# Reading an antibody interface with rubredoxin

The starting design is an antibody Fv whose heavy and light chains both rest against its target, a rubredoxin from Pseudomonadota.

Target sequence: MFEGSYLGNDARLDPAARLECGICWWVYDPAEGDALAQVPAGTPFAALPAHWCCPNCEAPRHKFMVIADD

Starting design: VH: QVQLVQSGAEVKKPGASVKVSCKASGYTFTGGLMHWVRQAPGQGLEWVGWISTNTGETFYAQKFRGRVTMTRDTSISTAYMELSRLRSDDTAVYYCARLYTDHDTGAAYLDPWGRGTLVTVSS VL: QAVLTQPPSVSGAPGQRVTISCTGSSSKVVNIDWVHWYQQLPGTAPKLLIYEATNRHSGVPDRFSGSKSGTSASLAITGLQAEDEADYYCQSYGRPDIGPVFGGGTQLTVL

Predicted starting complex, target first:
Amino acid sequence: MFEGSYLGNDARLDPAARLECGICWWVYDPAEGDALAQVPAGTPFAALPAHWCCPNCEAPRHKFMVIADD
Amino acid sequence: QVQLVQSGAEVKKPGASVKVSCKASGYTFTGGLMHWVRQAPGQGLEWVGWISTNTGETFYAQKFRGRVTMTRDTSISTAYMELSRLRSDDTAVYYCARLYTDHDTGAAYLDPWGRGTLVTVSS
Amino acid sequence: QAVLTQPPSVSGAPGQRVTISCTGSSSKVVNIDWVHWYQQLPGTAPKLLIYEATNRHSGVPDRFSGSKSGTSASLAITGLQAEDEADYYCQSYGRPDIGPVFGGGTQLTVL
Repeated sequence: MFEGSYLGNDARLDPAARLECGICWWVYDPAEGDALAQVPAGTPFAALPAHWCCPNCEAPRHKFMVIADD
Repeated sequence: QVQLVQSGAEVKKPGASVKVSCKASGYTFTGGLMHWVRQAPGQGLEWVGWISTNTGETFYAQKFRGRVTMTRDTSISTAYMELSRLRSDDTAVYYCARLYTDHDTGAAYLDPWGRGTLVTVSS
Repeated sequence: QAVLTQPPSVSGAPGQRVTISCTGSSSKVVNIDWVHWYQQLPGTAPKLLIYEATNRHSGVPDRFSGSKSGTSASLAITGLQAEDEADYYCQSYGRPDIGPVFGGGTQLTVL
């Protein structure tokens, strides 16, 4: 099992957790949000709209993985 | 019918550069990734890098960083890969391949592939 | 060190069943749940057969099937035909520095 896979496990996500797209490695950072998708800074990954996708490659939310490198 | 049409075969000397093109048709070119994958004679598939046709962002395999440049021209739906300082072991077929993201399942796989461009590097 | 390991070759007679394995080196390096299988006929570009370990791509005969268990995925071909003679690659996604990861490929010979 690939470590950090989101897989819909919202209860375990730190609200400040950064996630990277498992396909193209674009990073969602809650501190920055996603202005082009009208997601304000401060929005946790779990709070993203269901239809939100990676702005770089259009991968859906469940393809994102928690960045757990430290 | 979704297609990727690549430029023709090239013969180059060591130290030269090559630029391969990949023209897309039958789908909206922007909105995803175009991958480049090569295959040396008798060998397996080796990922070179990708370019986002939406943003122009690139990501290159470590082996090729510093020698490869990927670009795209959205006005003609064409992606390019340029490899410089060619060596004989760069002789390979170079494929472009579209990342298809299935809207229903979220699957992300390479489909279609171009027919490939043979680059031969000989001294 | 290979991230996705496949046997270099397999063989079978027409009508038989063959399997090709694809084993990830570690669950921290590659996601076996997202494995895709490609067929490369001699002299042609790869073509998608199976996506996300178990799903047949449109137009692929149902004698091709995929499965997964742990860090391993498998492609099965039943009712083997001469036209199945090809190279088969598994592919998934690893860490950013690795990119999309291909197995080393498996040459299938039909006797």

All structures and outcomes here are computed predictions, and none is confirmed by experiment. Numbering runs sequentially along each chain, and binder residues are marked heavy or light.

Target W25, on a strand, is surrounded by heavy W47, W50 and F59 and light P96 and P100. Target I23, in the adjoining loop, meets heavy L99 and A108 and light W34 and Y93. CDR-H2 hydrogen-bonds to target P55 and N56, while light E52 forms a salt bridge with target K63. Each candidate is built on and compared with the reference, the best design so far.

## 1. Heavy L33W

Q: What does heavy L33W do in CDR-H1?

A: Predicted affinity falls sharply. The leucine lies against target C24 and C57, whereas the tryptophan version cannot be placed reliably on the target. The large ring probably lacks room.

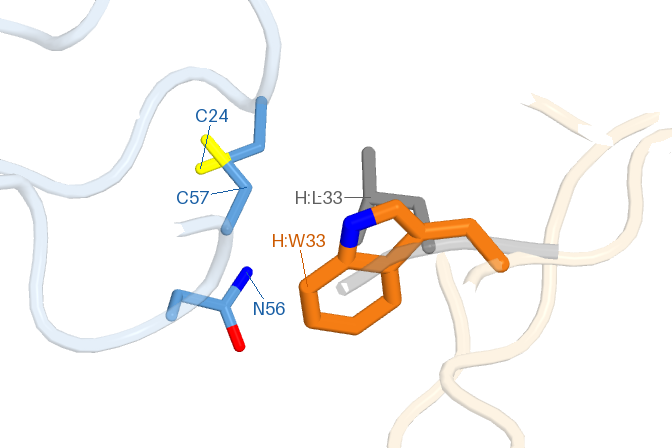
Heavy L33W beside target C24, N56 and C57, with the old side chain gray, the new one orange and target residues blue. The close-ups each come from a single predicted structure, whose polar contacts are dashed; a bond that most other predictions lack is treated as absent in the text.

## 2. Heavy G32V and light G99E

Q: What follows when heavy G32V in CDR-H1 accompanies light G99E in CDR-L3?

A: Predicted affinity falls. Heavy G32 grazes target N56 and C57, and light G99 grazes target W25. With both replaced, the binding arrangement becomes uncertain. Crowding or backbone strain is plausible, but neither substitution can be blamed alone.

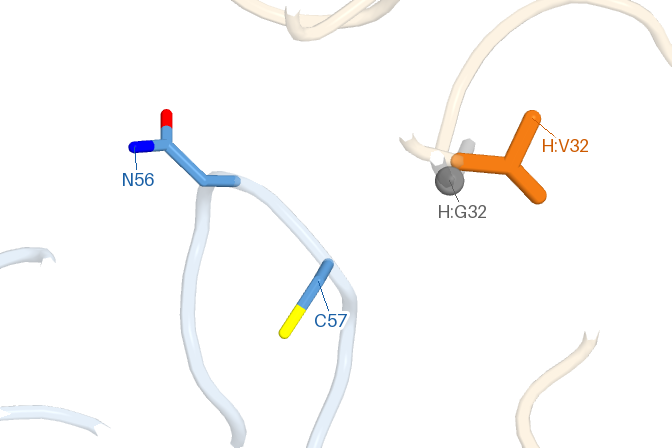
Heavy G32V with target N56 and C57.

## 3. Light G99Y

Q: How does light G99Y fare by itself?

A: Predicted affinity holds steady, so the start remains the reference. The tyrosine keeps no lasting target contact. Elsewhere, several contacts with target W25 disappear while CDR-H3 gains hydrogen bonds to target E58 and H62, perhaps an even trade.

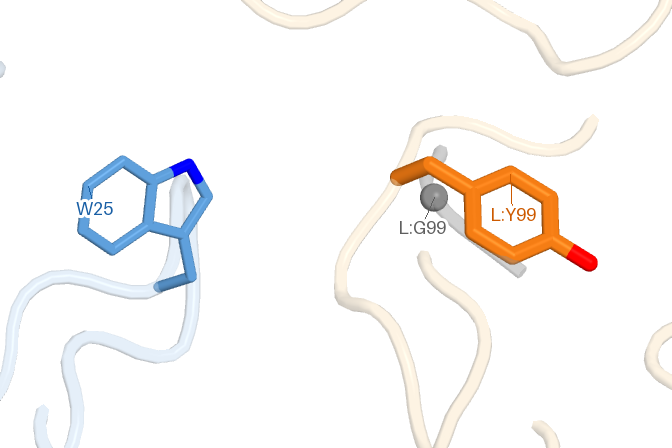
Light G99Y with target W25.

## 4. Heavy A108M

Q: What happens with heavy A108M in CDR-H3?

A: Predicted affinity rises, and this candidate becomes the reference. Alanine reaches only target I23, while methionine also meets target C57, A59 and K63. Its flexible, nonpolar chain appears to fill space that alanine leaves empty. Heavy H103 also gains a hydrogen bond to target E58, though heavy L99 loses target I23.

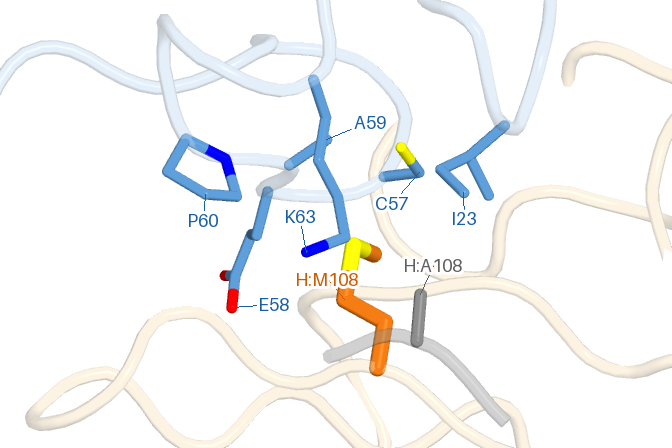
Heavy A108M among target I23, C57, E58, A59, P60 and K63.

## 5. Heavy S52N

Q: Does heavy S52N in CDR-H2 make a difference?

A: Predicted affinity is about the same, and the reference stays. Both serine and asparagine hydrogen-bond to the backbone and side chain of target N56, so the amide seems to do the hydroxyl's job.

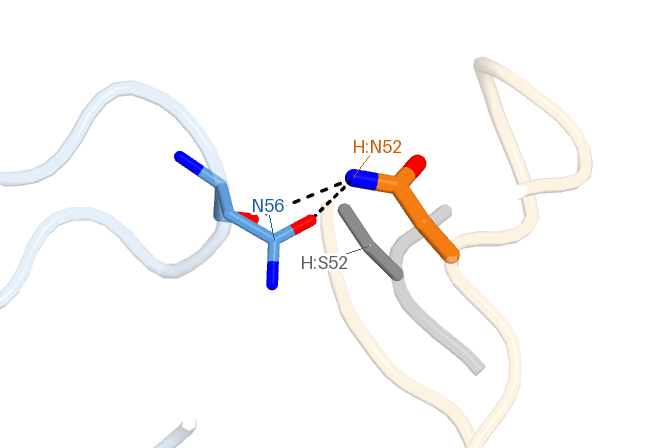
Heavy S52N with target N56.

## 6. Light P100V

Q: What comes of light P100V in CDR-L3?

A: Predicted affinity rises, and the valine joins the reference. It touches target W25 less than proline does, but light Y93 now meets that ring and light P96 reaches target E20. Removing proline's backbone constraint may let these neighbors settle more favorably.

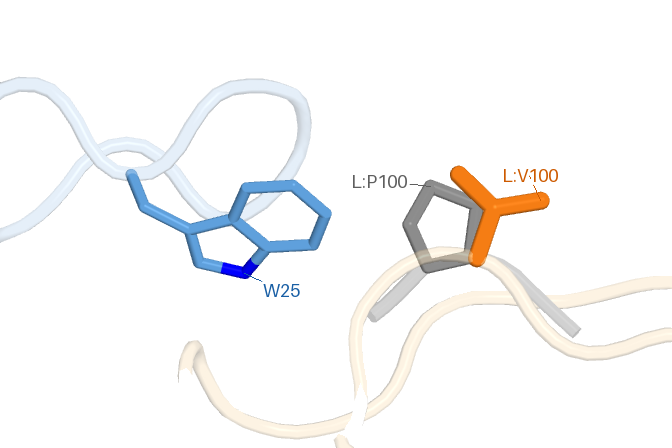
Light P100V with target W25.

## 7. Heavy G31S

Q: How does CDR-H1 take heavy G31S?

A: With little change in predicted affinity, so serine is not kept. Glycine skims target C57 and E58, and serine skims only the latter. Some CDR-H2 contacts with target W25 and N56 lapse without evident cost.

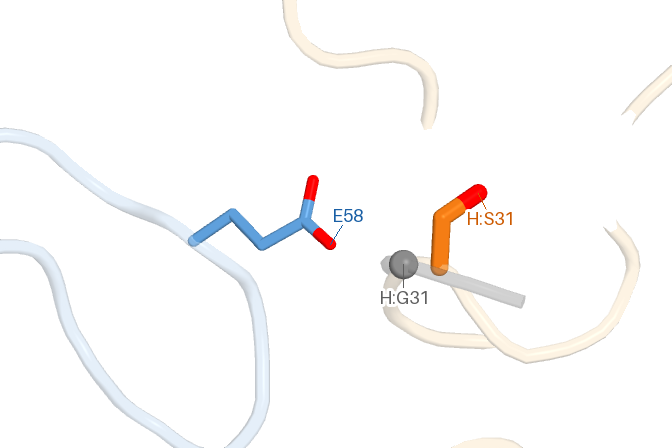
Heavy G31S with target E58.

## 8. Heavy N54H

Q: What about heavy N54H in CDR-H2?

A: Predicted affinity stays level, and the reference stands. Asparagine hydrogen-bonds to the backbone of target P55, which histidine merely brushes. That bond apparently contributes little.

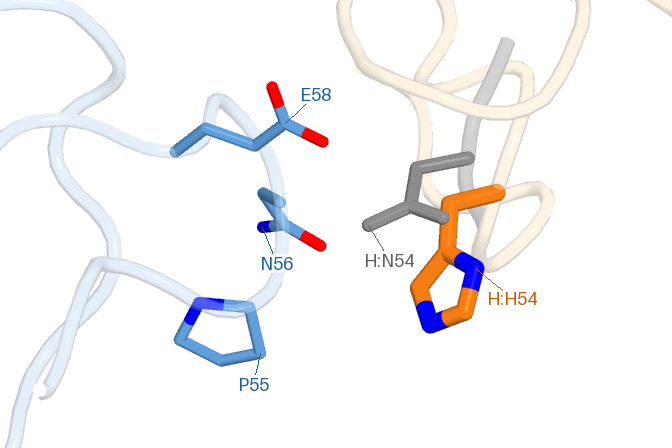
Heavy N54H with target P55, N56 and E58.

## 9. Light W34Y and P96V

Q: What do light W34Y in the framework and light P96V in CDR-L3 do together?

A: Predicted affinity hardly moves, and neither is retained. Tryptophan covers target G22, I23, K63 and M65, of which tyrosine keeps only K63. Valine preserves proline's contact with target W25 but loses target E20. The contacts do not explain why these losses are tolerated.

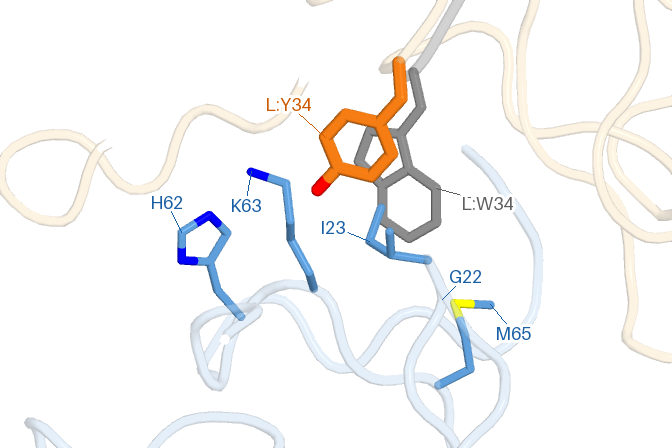
Light W34Y with target G22, I23, H62, K63 and M65.

## 10. Heavy G31K and S52N

Q: What if heavy G31K in CDR-H1 is paired with heavy S52N in CDR-H2?

A: Predicted affinity rises, and both enter the reference. Asparagine maintains the hydrogen bonds to target N56, although heavy N54 and T55 lose theirs to the target. Lysine only grazes target E58, so direct contacts do not explain the gain. Attraction between those opposite charges is possible, and heavy S52N alone is neutral on an earlier reference, but the lysine is never tested separately.

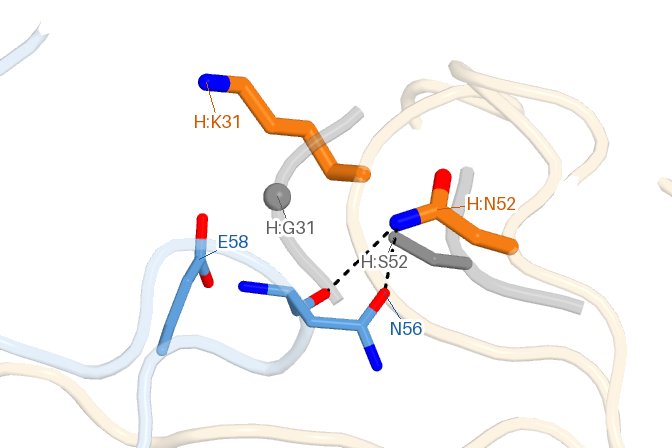
Heavy S52N and G31K with target N56 and E58.

## 11. Light N31D

Q: Does light N31D, adding negative charge to CDR-L1, matter?

A: Predicted affinity is essentially unchanged, as is the reference. Asparagine by now has only faint contact with target F2 and S5, and aspartate has none that persists. There seems little to lose.

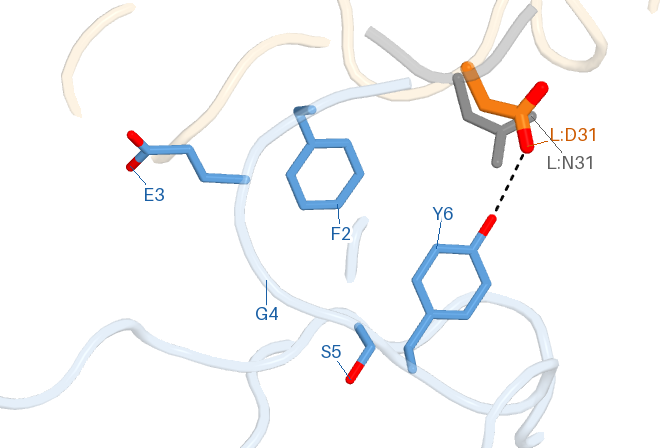
Light N31D with target F2 through Y6.

## 12. Light N31V and P96H

Q: How do light N31V in CDR-L1 and light P96H in CDR-L3 fare?

A: They leave predicted affinity about where it is and are not kept. Valine rests against target F2 and M65. Histidine retains proline's contacts with target E20 and W25 and adds a hydrogen bond to the glutamate. The cost of stripping water from these polar groups may offset the additions.

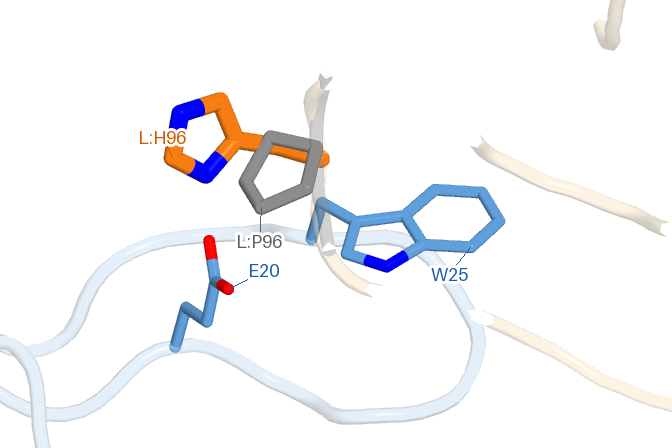
Light P96H with target E20 and W25.

## 13. Light I32V

Q: What does light I32V do in CDR-L1?

A: No clear shift in predicted affinity follows, and isoleucine stays. The shorter valine gives up contact with target F2, suggesting that this contact is peripheral.

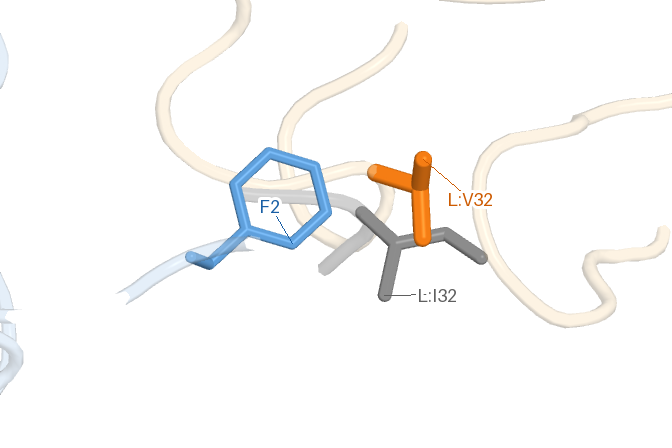
Light I32V with target F2.

## 14. Light W34T

Q: What happens with light W34T in the framework?

A: Predicted affinity is similar, and the reference keeps tryptophan. Its ring spans target G22, I23 and K63, while threonine scarcely reaches K63. Together with candidate 9, this suggests the large ring is dispensable.

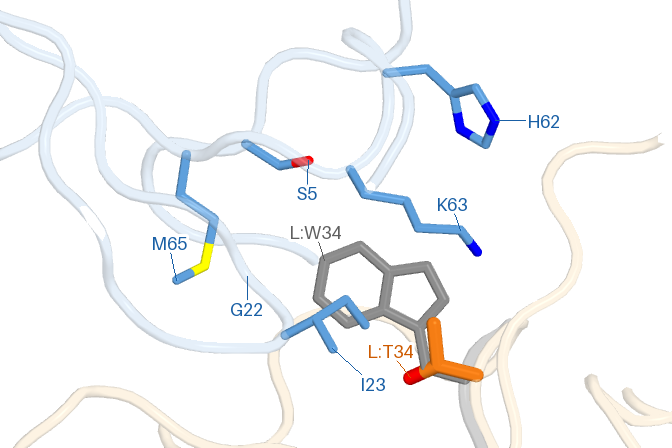
Light W34T with target S5, G22, I23, H62, K63 and M65.

## 15. Heavy T101L

Q: How does CDR-H3 respond to heavy T101L?

A: Predicted affinity remains level, so threonine stays. Leucine still lies against target E58 but has no hydroxyl to bond with the backbone of target C57. Heavy H103 also lets go of target E58. These polar contacts may offer little advantage over contact with water.

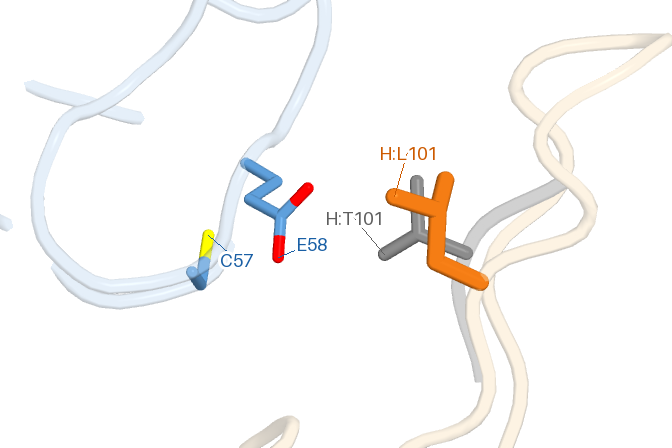
Heavy T101L with target C57 and E58.

## 16. Light V29I and Y93R

Q: What results from light V29I in CDR-L1 with light Y93R in CDR-L3?

A: Predicted affinity falls, and the pair is dropped. Isoleucine loses valine's contact with target F2. Tyrosine lies against target I23 and W25, whereas arginine leaves I23, forms a salt bridge with target E20 and bonds to the backbone of target C21 and G22. Light W34 loses target I23 too. Uncovering that nonpolar residue may outweigh the new bonds, though the two substitutions cannot be separated.

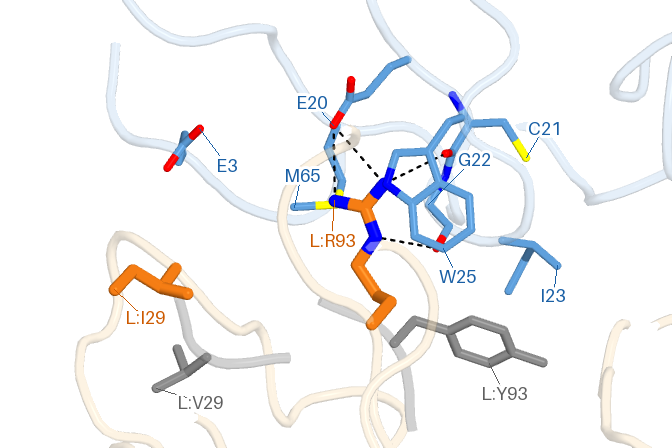
Light Y93R and V29I with target E3, E20, C21, G22, I23, W25 and M65.

## 17. Light R95G

Q: What does light R95G do in CDR-L3?

A: Predicted affinity barely shifts, and the reference holds. Arginine brushes target E3 and W25, and glycine brushes target F2 and W25, so the long side chain appears to add little.

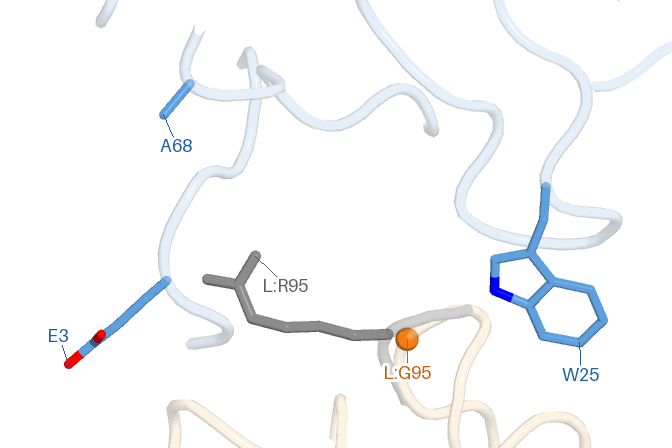
Light R95G with target E3, W25 and A68.

## What the predictions favor

The best design overall is candidate 10, carrying heavy G31K, S52N and A108M and light P100V. Its predicted affinity is far above that of the start, and its interface is modelled with confidence.

Final design: VH: QVQLVQSGAEVKKPGASVKVSCKASGYTFTKGLMHWVRQAPGQGLEWVGWINTNTGETFYAQKFRGRVTMTRDTSISTAYMELSRLRSDDTAVYYCARLYTDHDTGAMYLDPWGRGTLVTVSS VL: QAVLTQPPSVSGAPGQRVTISCTGSSSKVVNIDWVHWYQQLPGTAPKLLIYEATNRHSGVPDRFSGSKSGTSASLAITGLQAEDEADYYCQSYGRPDIGVVFGGGTQLTVL

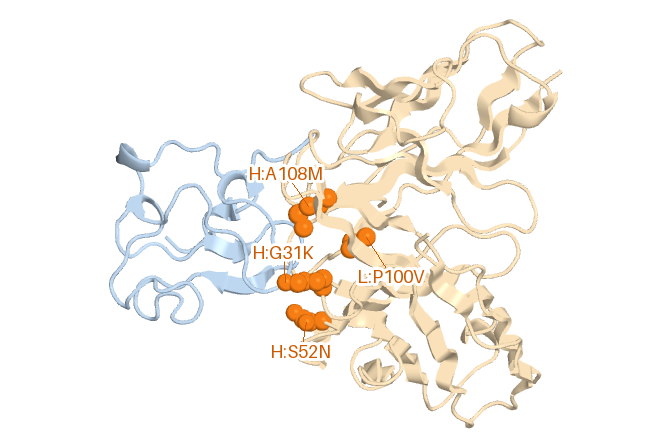
The final complex, with the target pale blue, the binder pale orange and side chains that differ from the start as orange spheres.

The predictions favor nonpolar cover over target I23, W25 and C57. That means a long, flexible methionine at heavy 108, a moderate-sized leucine at heavy 33 and probably an aromatic ring at light 93, with valine preferred over proline at light 100. Target N56 is suited by a small hydrogen-bonding partner at heavy 52, and asparagine there is favored in combination with lysine at heavy 31.

Heavy 54 and 101 and light 31, 32, 34 and 95 tolerate the substitutions tried, without predicted gain. The changes to avoid are tryptophan at heavy 33, heavy G32V with light G99E, and light V29I with Y93R, which trades cover of target I23 for polar bonds.